Interviewer: The target is the Holliday junction branch migration complex subunit RuvA, from Eubacteriales: MLGFVSGKVVSIYEGTAVVENNGLGFELAVSSNTLDSLKTGADVKLFTYLQLREDGLTLFGFATVEEKEMFLKLISVSGIGPKVALSVLSGLKMSDLSSAIVTGDIAVLTSVKGLGKKTAERIVLELKDKVDVSREAFVNVSPAAKGSLLSSEANEAVSVLVSLGLSRQDAAARIKNASENGAETTEELLSYALKNS

The starting design is a 91-residue minibinder: SIAELREEVVDAALELFKLVKALFGRTGDLEDIRRSLEEQQERLERLARRVEREGRRMDEETRERLEQQMRILEILMRVLVGEYEEQAREQ

Predicted structure:
Amino acid sequence: MLGFVSGKVVSIYEGTAVVENNGLGFELAVSSNTLDSLKTGADVKLFTYLQLREDGLTLFGFATVEEKEMFLKLISVSGIGPKVALSVLSGLKMSDLSSAIVTGDIAVLTSVKGLGKKTAERIVLELKDKVDVSREAFVNVSPAAKGSLLSSEANEAVSVLVSLGLSRQDAAARIKNASENGAETTEELLSYALKNS
Amino acid sequence: SIAELREEVVDAALELFKLVKALFGRTGDLEDIRRSLEEQQERLERLARRVEREGRRMDEETRERLEQQMRILEILMRVLVGEYEEQAREQ
Repeated sequence: MLGFVSGKVVSIYEGTAVVENNGLGFELAVSSNTLDSLKTGADVKLFTYLQLREDGLTLFGFATVEEKEMFLKLISVSGIGPKVALSVLSGLKMSDLSSAIVTGDIAVLTSVKGLGKKTAERIVLELKDKVDVSREAFVNVSPAAKGSLLSSEANEAVSVLVSLGLSRQDAAARIKNASENGAETTEELLSYALKNS
Repeated sequence: SIAELREEVVDAALELFKLVKALFGRTGDLEDIRRSLEEQQERLERLARRVEREGRRMDEETRERLEQQMRILEILMRVLVGEYEEQAREQ
């Protein structure tokens, strides 16, 4: 069972990356978003999923554990196989996909070629409660919070809540409420906001 | 490598997020939470040293992002420890 492949990218073509490890070339079917992050000659670690069918073996590759986990969630939906799931991951950035699922945005999902309205509705129905946007919020955290310099403790607390998956608007509202109830330090603001949600 | 460091920082974040849910949702065993907090504290200390040490080999944008991520995790850790101690006193 292959959990990942680490090695040098030796070839990139048609939704495929070939990664060499110790003289073995692993042919990985990948999303176009993952493929765009690869450069021939670079060392990479790609997480894998092995599909066994009567007509052969296919090894799927992912740039991150999160991409693989989303892929597994997608194939768990009735009517979605690995190739359709890979098309979804190719047609949308992970953040856009996660947001569309959580908010029920069918139009965004159906923008993926080969994904019909009924299948998009099934994705939202089955995955809405299983998708967590907090990883993407944490990965994309900004080092500078300009325009909000008036209270550094509140800005820190909002940033933490956004990393936990709240919208910036919701996070700001919770921190404002915490402040109105006497919380002053970043830790007090967060503790209050987390207890009273 | 720097890529491995980034991945470990994100993995640490996901573990802390689970502890937030368990502790503030009151769905976890406090002894298991305590052990997990101790493990994550040691992990964050190691990660903070690695970020500082390897920061000289990073571009400025990557270094600033990792430093902000570490600040978020350190704040979360203090909040979690404080809430754990409060809940432990209630029992």

Where do they meet?

Designer: Binder helices 1 and 3 lie against target F138 and V141, and a helical surface including V160, L164 and L194. All structures and outcomes here are computed, and none has been checked by experiment. Each variant is compared with the parent, the best design so far.

Interviewer: Take Q to M at position 69 with I to L at position 75. What do the originals touch?

Designer: In helix 3, Q69 hydrogen-bonds to the target's F138 backbone and contacts F138 and V141, while I75 meets target E156, V160 and T186. The variant ranks far worse, with no reliable placement. Methionine cannot make that hydrogen bond, but either substitution could be responsible.

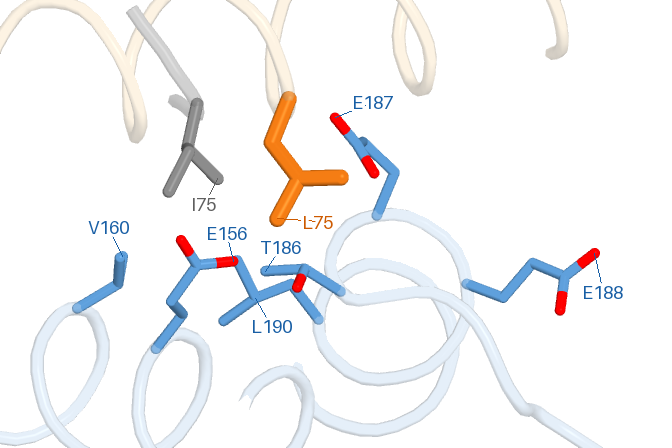
I to L at position 75, overlaid on the parent's pose near E156, V160 and T186, with the old side chain gray, the new orange and target residues blue. These views use one predicted model apiece and draw its polar contacts as dashes; a bond that most other predictions lack is treated as absent in the text.

Interviewer: What about F to L at position 24 and E to L at position 86?

Designer: F24, in helix 1, rests on target L194 and K195, and E86, in helix 3, forms a salt bridge with that lysine. Computed binding goes down, and the pose is uncertain. Losing aromatic surface or charge pairing could each matter.

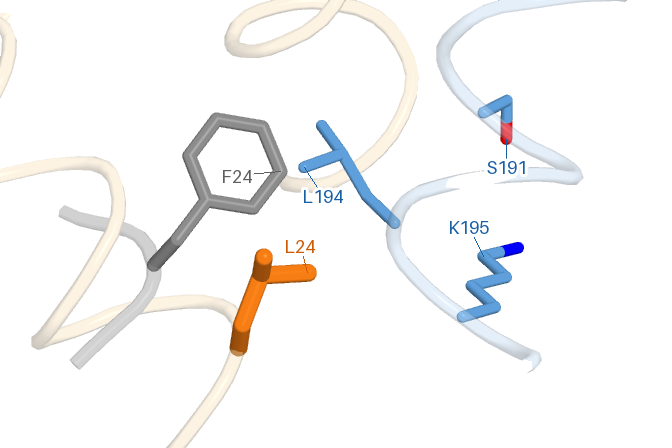
F to L at position 24, beside target L194 and K195.

Interviewer: And E to T at position 64 with R to L at position 65?

Designer: In helix 3, E64 grazes target P143 and R65 hydrogen-bonds to the target's V141 backbone. This is a much poorer predicted binder, without a dependable pose. Leucine's side chain cannot donate that bond, which may contribute.

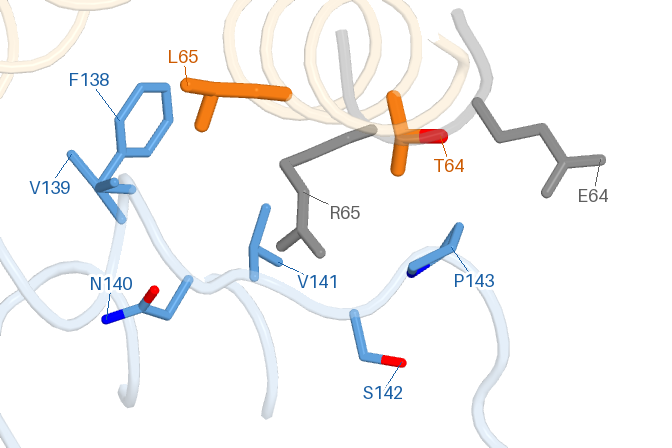
E to T at position 64 and R to L at position 65, overlaid on the parent's pose near target V141 and P143.

Interviewer: Suppose we have F to I at position 17 and V to D at position 79.

Designer: F17, in helix 1, contacts target S134, F138, S163 and L164. V79, in helix 3, lies against target E187 and L190. The variant is far inferior by the score and cannot be placed confidently. Aspartate beside E187 could be repelled, though its effect isn't isolated.

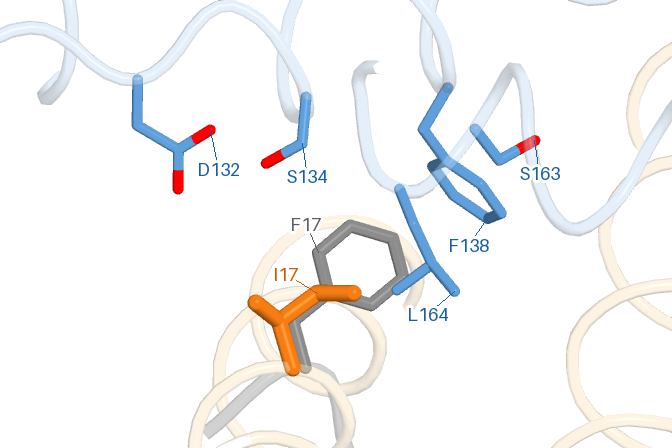
F to I at position 17, overlaid on the parent's pose near target F138, S163 and L164.

Interviewer: How does Q to L at position 68 fare?

Designer: Q68, in helix 3, touches only target V141. The variant is a better predicted binder and becomes the parent. Leucine reaches target S142 and P143 as well, suggesting that this loop suits a nonpolar partner.

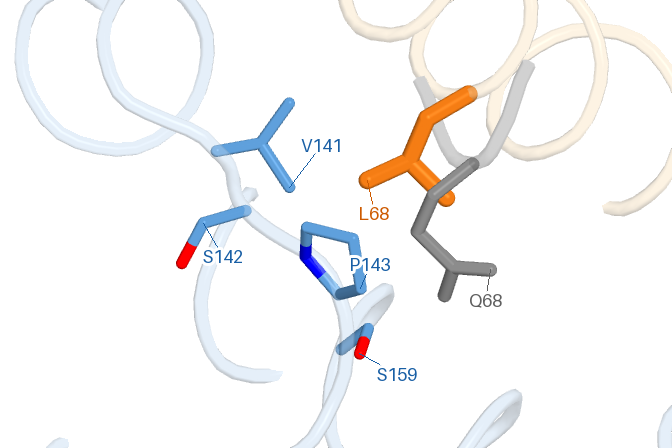
Q to L at position 68, against target V141, S142 and P143.

Interviewer: Next, F to W at position 17 and E to K at position 86?

Designer: F17 sits by target F138 and L164, and E86 pairs with target K195. Expect a weaker binder. W17 hydrogen-bonds to target S134 and contacts L164 and L194, but binder L68 loses S142 and P143. K86 also puts positive charge near K195, so both shifted packing and repulsion are plausible causes.

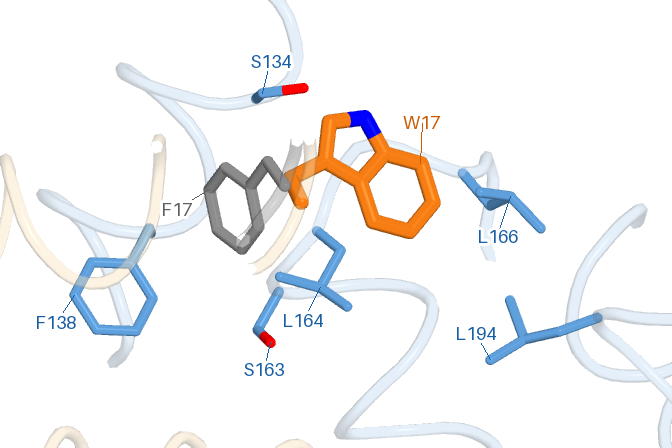
F to W at position 17, among target S134, L164 and L194.

Interviewer: What of F to L at position 17 with V to I at position 79?

Designer: These replace the ring by target F138 and the valine by target E187 and L190. Computed binding drops sharply, leaving no trustworthy pose. Both stay hydrophobic, so shape may matter at one or both positions.

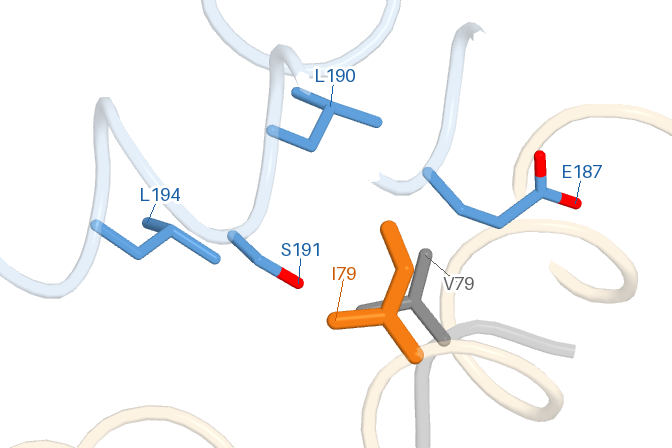
V to I at position 79, near target E187 and L190.

Interviewer: Consider Q to V at position 69 and I to F at position 72.

Designer: Q69 bonds to the target backbone, and I72, a helical turn away, contacts target F138, V141 and V160. The pair ranks much worse, and its placement is unreliable. Valine lacks a side-chain donor and favors helices less, but the bulkier ring could also be involved.

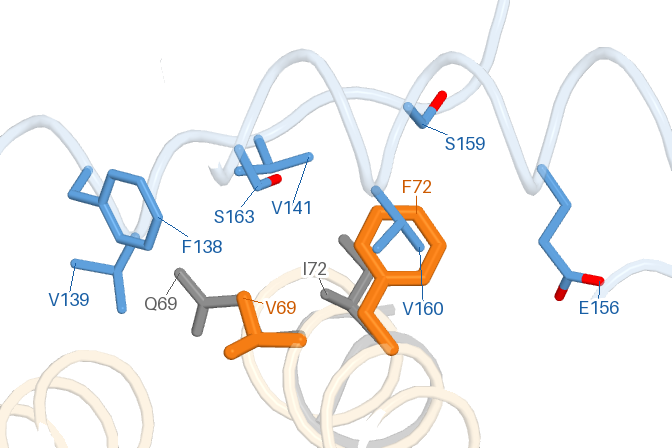
Q to V at position 69 and I to F at position 72, near target F138, V141 and V160.

Interviewer: And V to F at position 10?

Designer: V10, in helix 1, nestles against target R135, F138 and V139. The variant is inferior by the score. Phenylalanine keeps those partners, while binder L14 loses R135, so the ring may crowd its neighbor without adding anything.

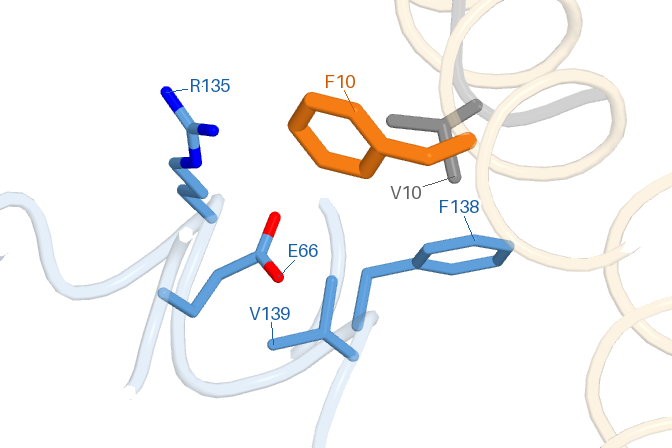
V to F at position 10, beside target R135, F138 and V139.

Interviewer: What happens with L to Q at position 73 and E to D at position 83?

Designer: In helix 3, L73 leans on target F138 and E83 forms a salt bridge with target K195. This is expected to be a far weaker binder, with no convincing pose. Glutamine may cover the ring poorly, or the shorter acid may not reach the lysine.

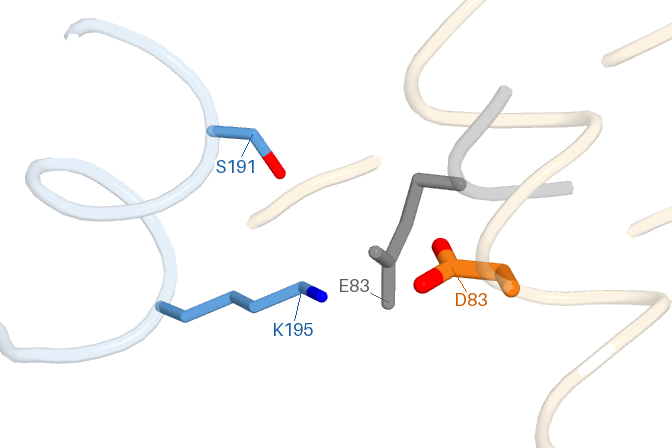
E to D at position 83, overlaid on the parent's pose near target S191 and K195.

Interviewer: How about Q to Y at position 69 with E to L at position 86?

Designer: Q69 bonds to the target's F138 backbone and E86 pairs with K195. Computed binding is about level, so the parent stays. Y69 bonds to the target's V139 backbone instead, and L86 only brushes K195. The bridge from position 86 may be dispensable, or offset by gains such as binder E7 pairing with target R135.

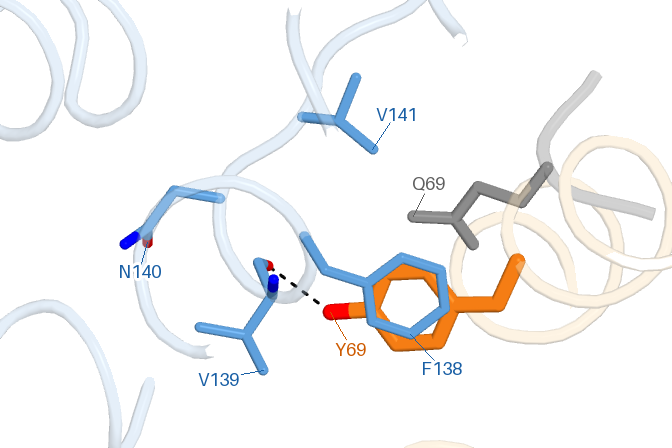
Q to Y at position 69, along target F138, V139 and V141.

Interviewer: And R to K at position 71?

Designer: R71, in helix 3, forms a salt bridge with target E156. The variant ranks about the same and isn't kept. Lysine preserves the bridge, so either positive side chain seems to serve.

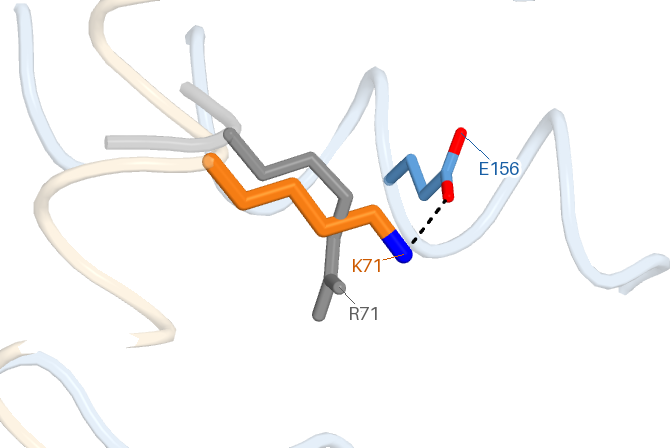
R to K at position 71, beside target E156.

Interviewer: What does F to A at position 17 do?

Designer: It removes the ring that contacts target S134, F138, S163 and L164, giving a poorer predicted binder. Alanine scarcely reaches L164. Binder L76 now touches that residue, but apparently doesn't make up for the lost packing in this parent.

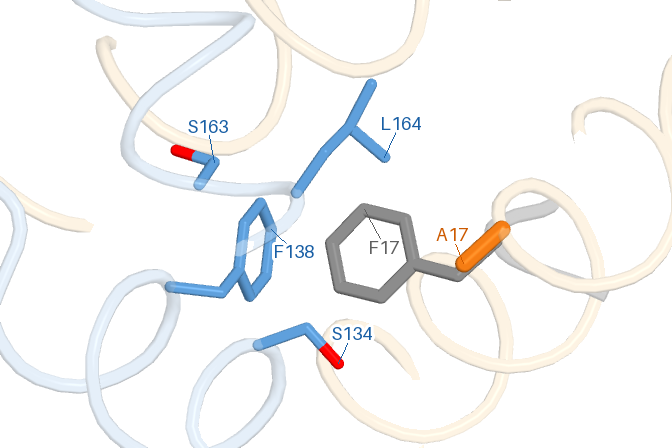
F to A at position 17, near target F138, S163 and L164.

Interviewer: Take I to F at position 72 with R to N at position 78.

Designer: I72 contacts target F138, V141 and V160, and R78, in helix 3, pairs with target E187. Computed binding hardly moves, and the parent stands. F72 trades F138 for S159, while N78 hydrogen-bonds to E187. The ring can evidently fit, which casts suspicion on V69 in the earlier pairing.

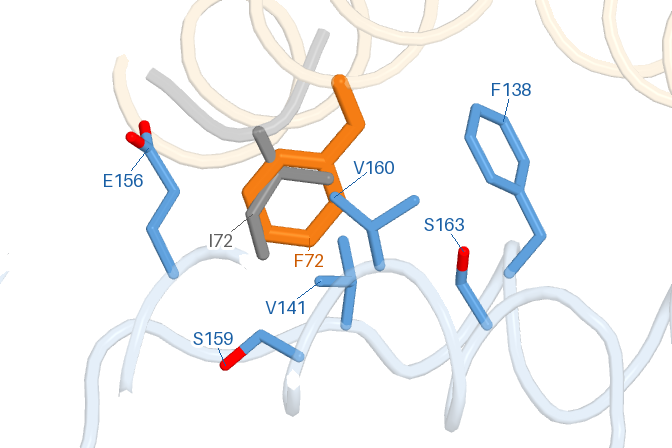
I to F at position 72, among target V141, S159 and V160.

Interviewer: What about L to M at position 14 and Q to K at position 69?

Designer: L14, in helix 1, touches target R135, and Q69 bonds to the F138 backbone. Computed binding goes up, and both substitutions carry forward. M14 adds target S134, K69 bonds to the target's V139 backbone, and binder D11 gains a salt bridge with R135. Lysine offers a donor on a long nonpolar stem, though the credit can't be divided.

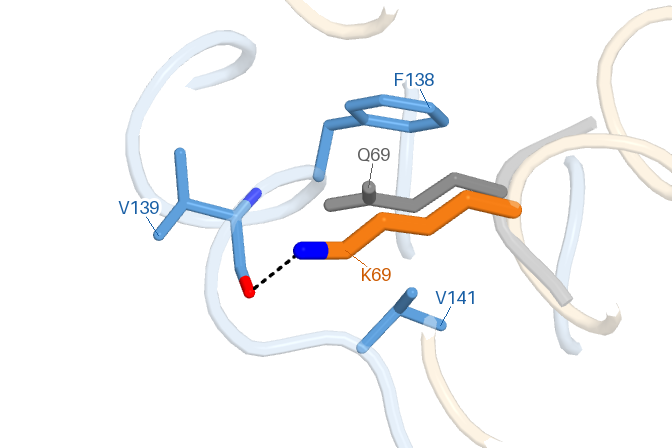
Q to K at position 69, along target F138, V139 and V141.

Interviewer: And F to Y at position 17 with L to F at position 68?

Designer: F17 spans the patch around target F138 and L164, while L68 covers target V141 through P143. The variant is superior by the score and is the new parent. Y17 retains only L164, whereas F68 keeps the loop and adds target S159. That broader coverage may help, but neither substitution is tested alone.

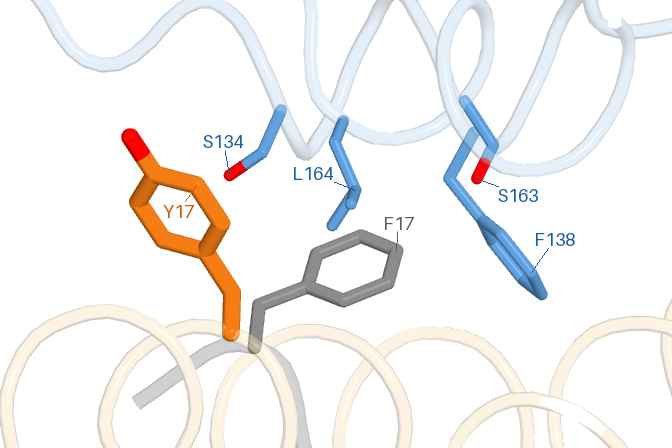
F to Y at position 17, near target F138, S163 and L164.

Interviewer: How about Y to A at position 17 and I to T at position 75?

Designer: Y17 touches target L164, and I75 touches target E156 and T186. This is expected to be a stronger binder, so both are kept. A17 contacts target V133, and T75 hydrogen-bonds to E156, which loses its bridge to binder R71. A hydroxyl plausibly suits that acid. Alanine alone ranked worse in an earlier parent, so its value may depend on its surroundings, and the contacts don't settle this.

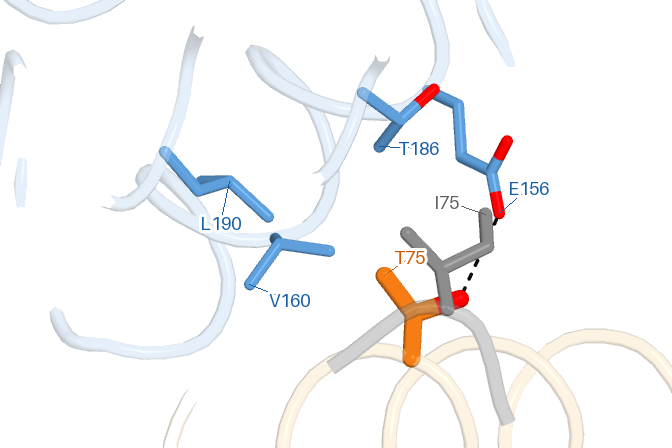
I to T at position 75, near target E156, V160 and T186.

Interviewer: Which design is best overall?

Designer: That variant, a far better predicted binder than the start, with a confidently modelled interface. It carries M14, A17, F68, K69 and T75: SIAELREEVVDAAMELAKLVKALFGRTGDLEDIRRSLEEQQERLERLARRVEREGRRMDEETRERLEFKMRILETLMRVLVGEYEEQAREQ

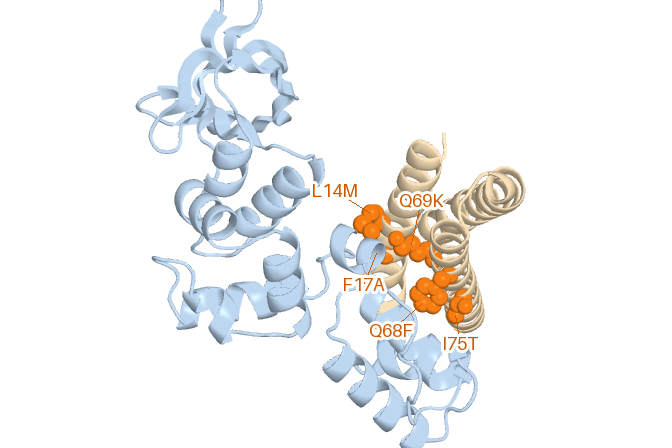
The final complex, with the target pale blue, the binder pale orange and side chains that differ from the start as orange spheres.

Interviewer: So what does this target want from a binder?

Designer: The predictions favor nonpolar cover for target F138, from binder V9, V10, A13 and L73, and a large hydrophobic residue at position 68 against the V141 to P143 loop. Binder I72, L76, V79, V20 and F24 extend that cover across target V160, L164, L190 and L194.

Polar contacts surround this. Position 69 appears to want a long donor for the target backbone, and threonine at 75 suits target E156. Binder K21 bonds to the backbone of target K128, D129 and V131, while D11 pairs with target R135, and E83 and E86 with target K195. Position 17 seems to depend on context and need not be aromatic.

The predictions argue against a bulky ring at position 10. Less certainly, since these came in pairs, they disfavor nonpolar side chains at 65 and 69, a smaller one at 24, a polar one at 73, a shorter acid at 83, departures from valine at 79, and positive charge facing target K195.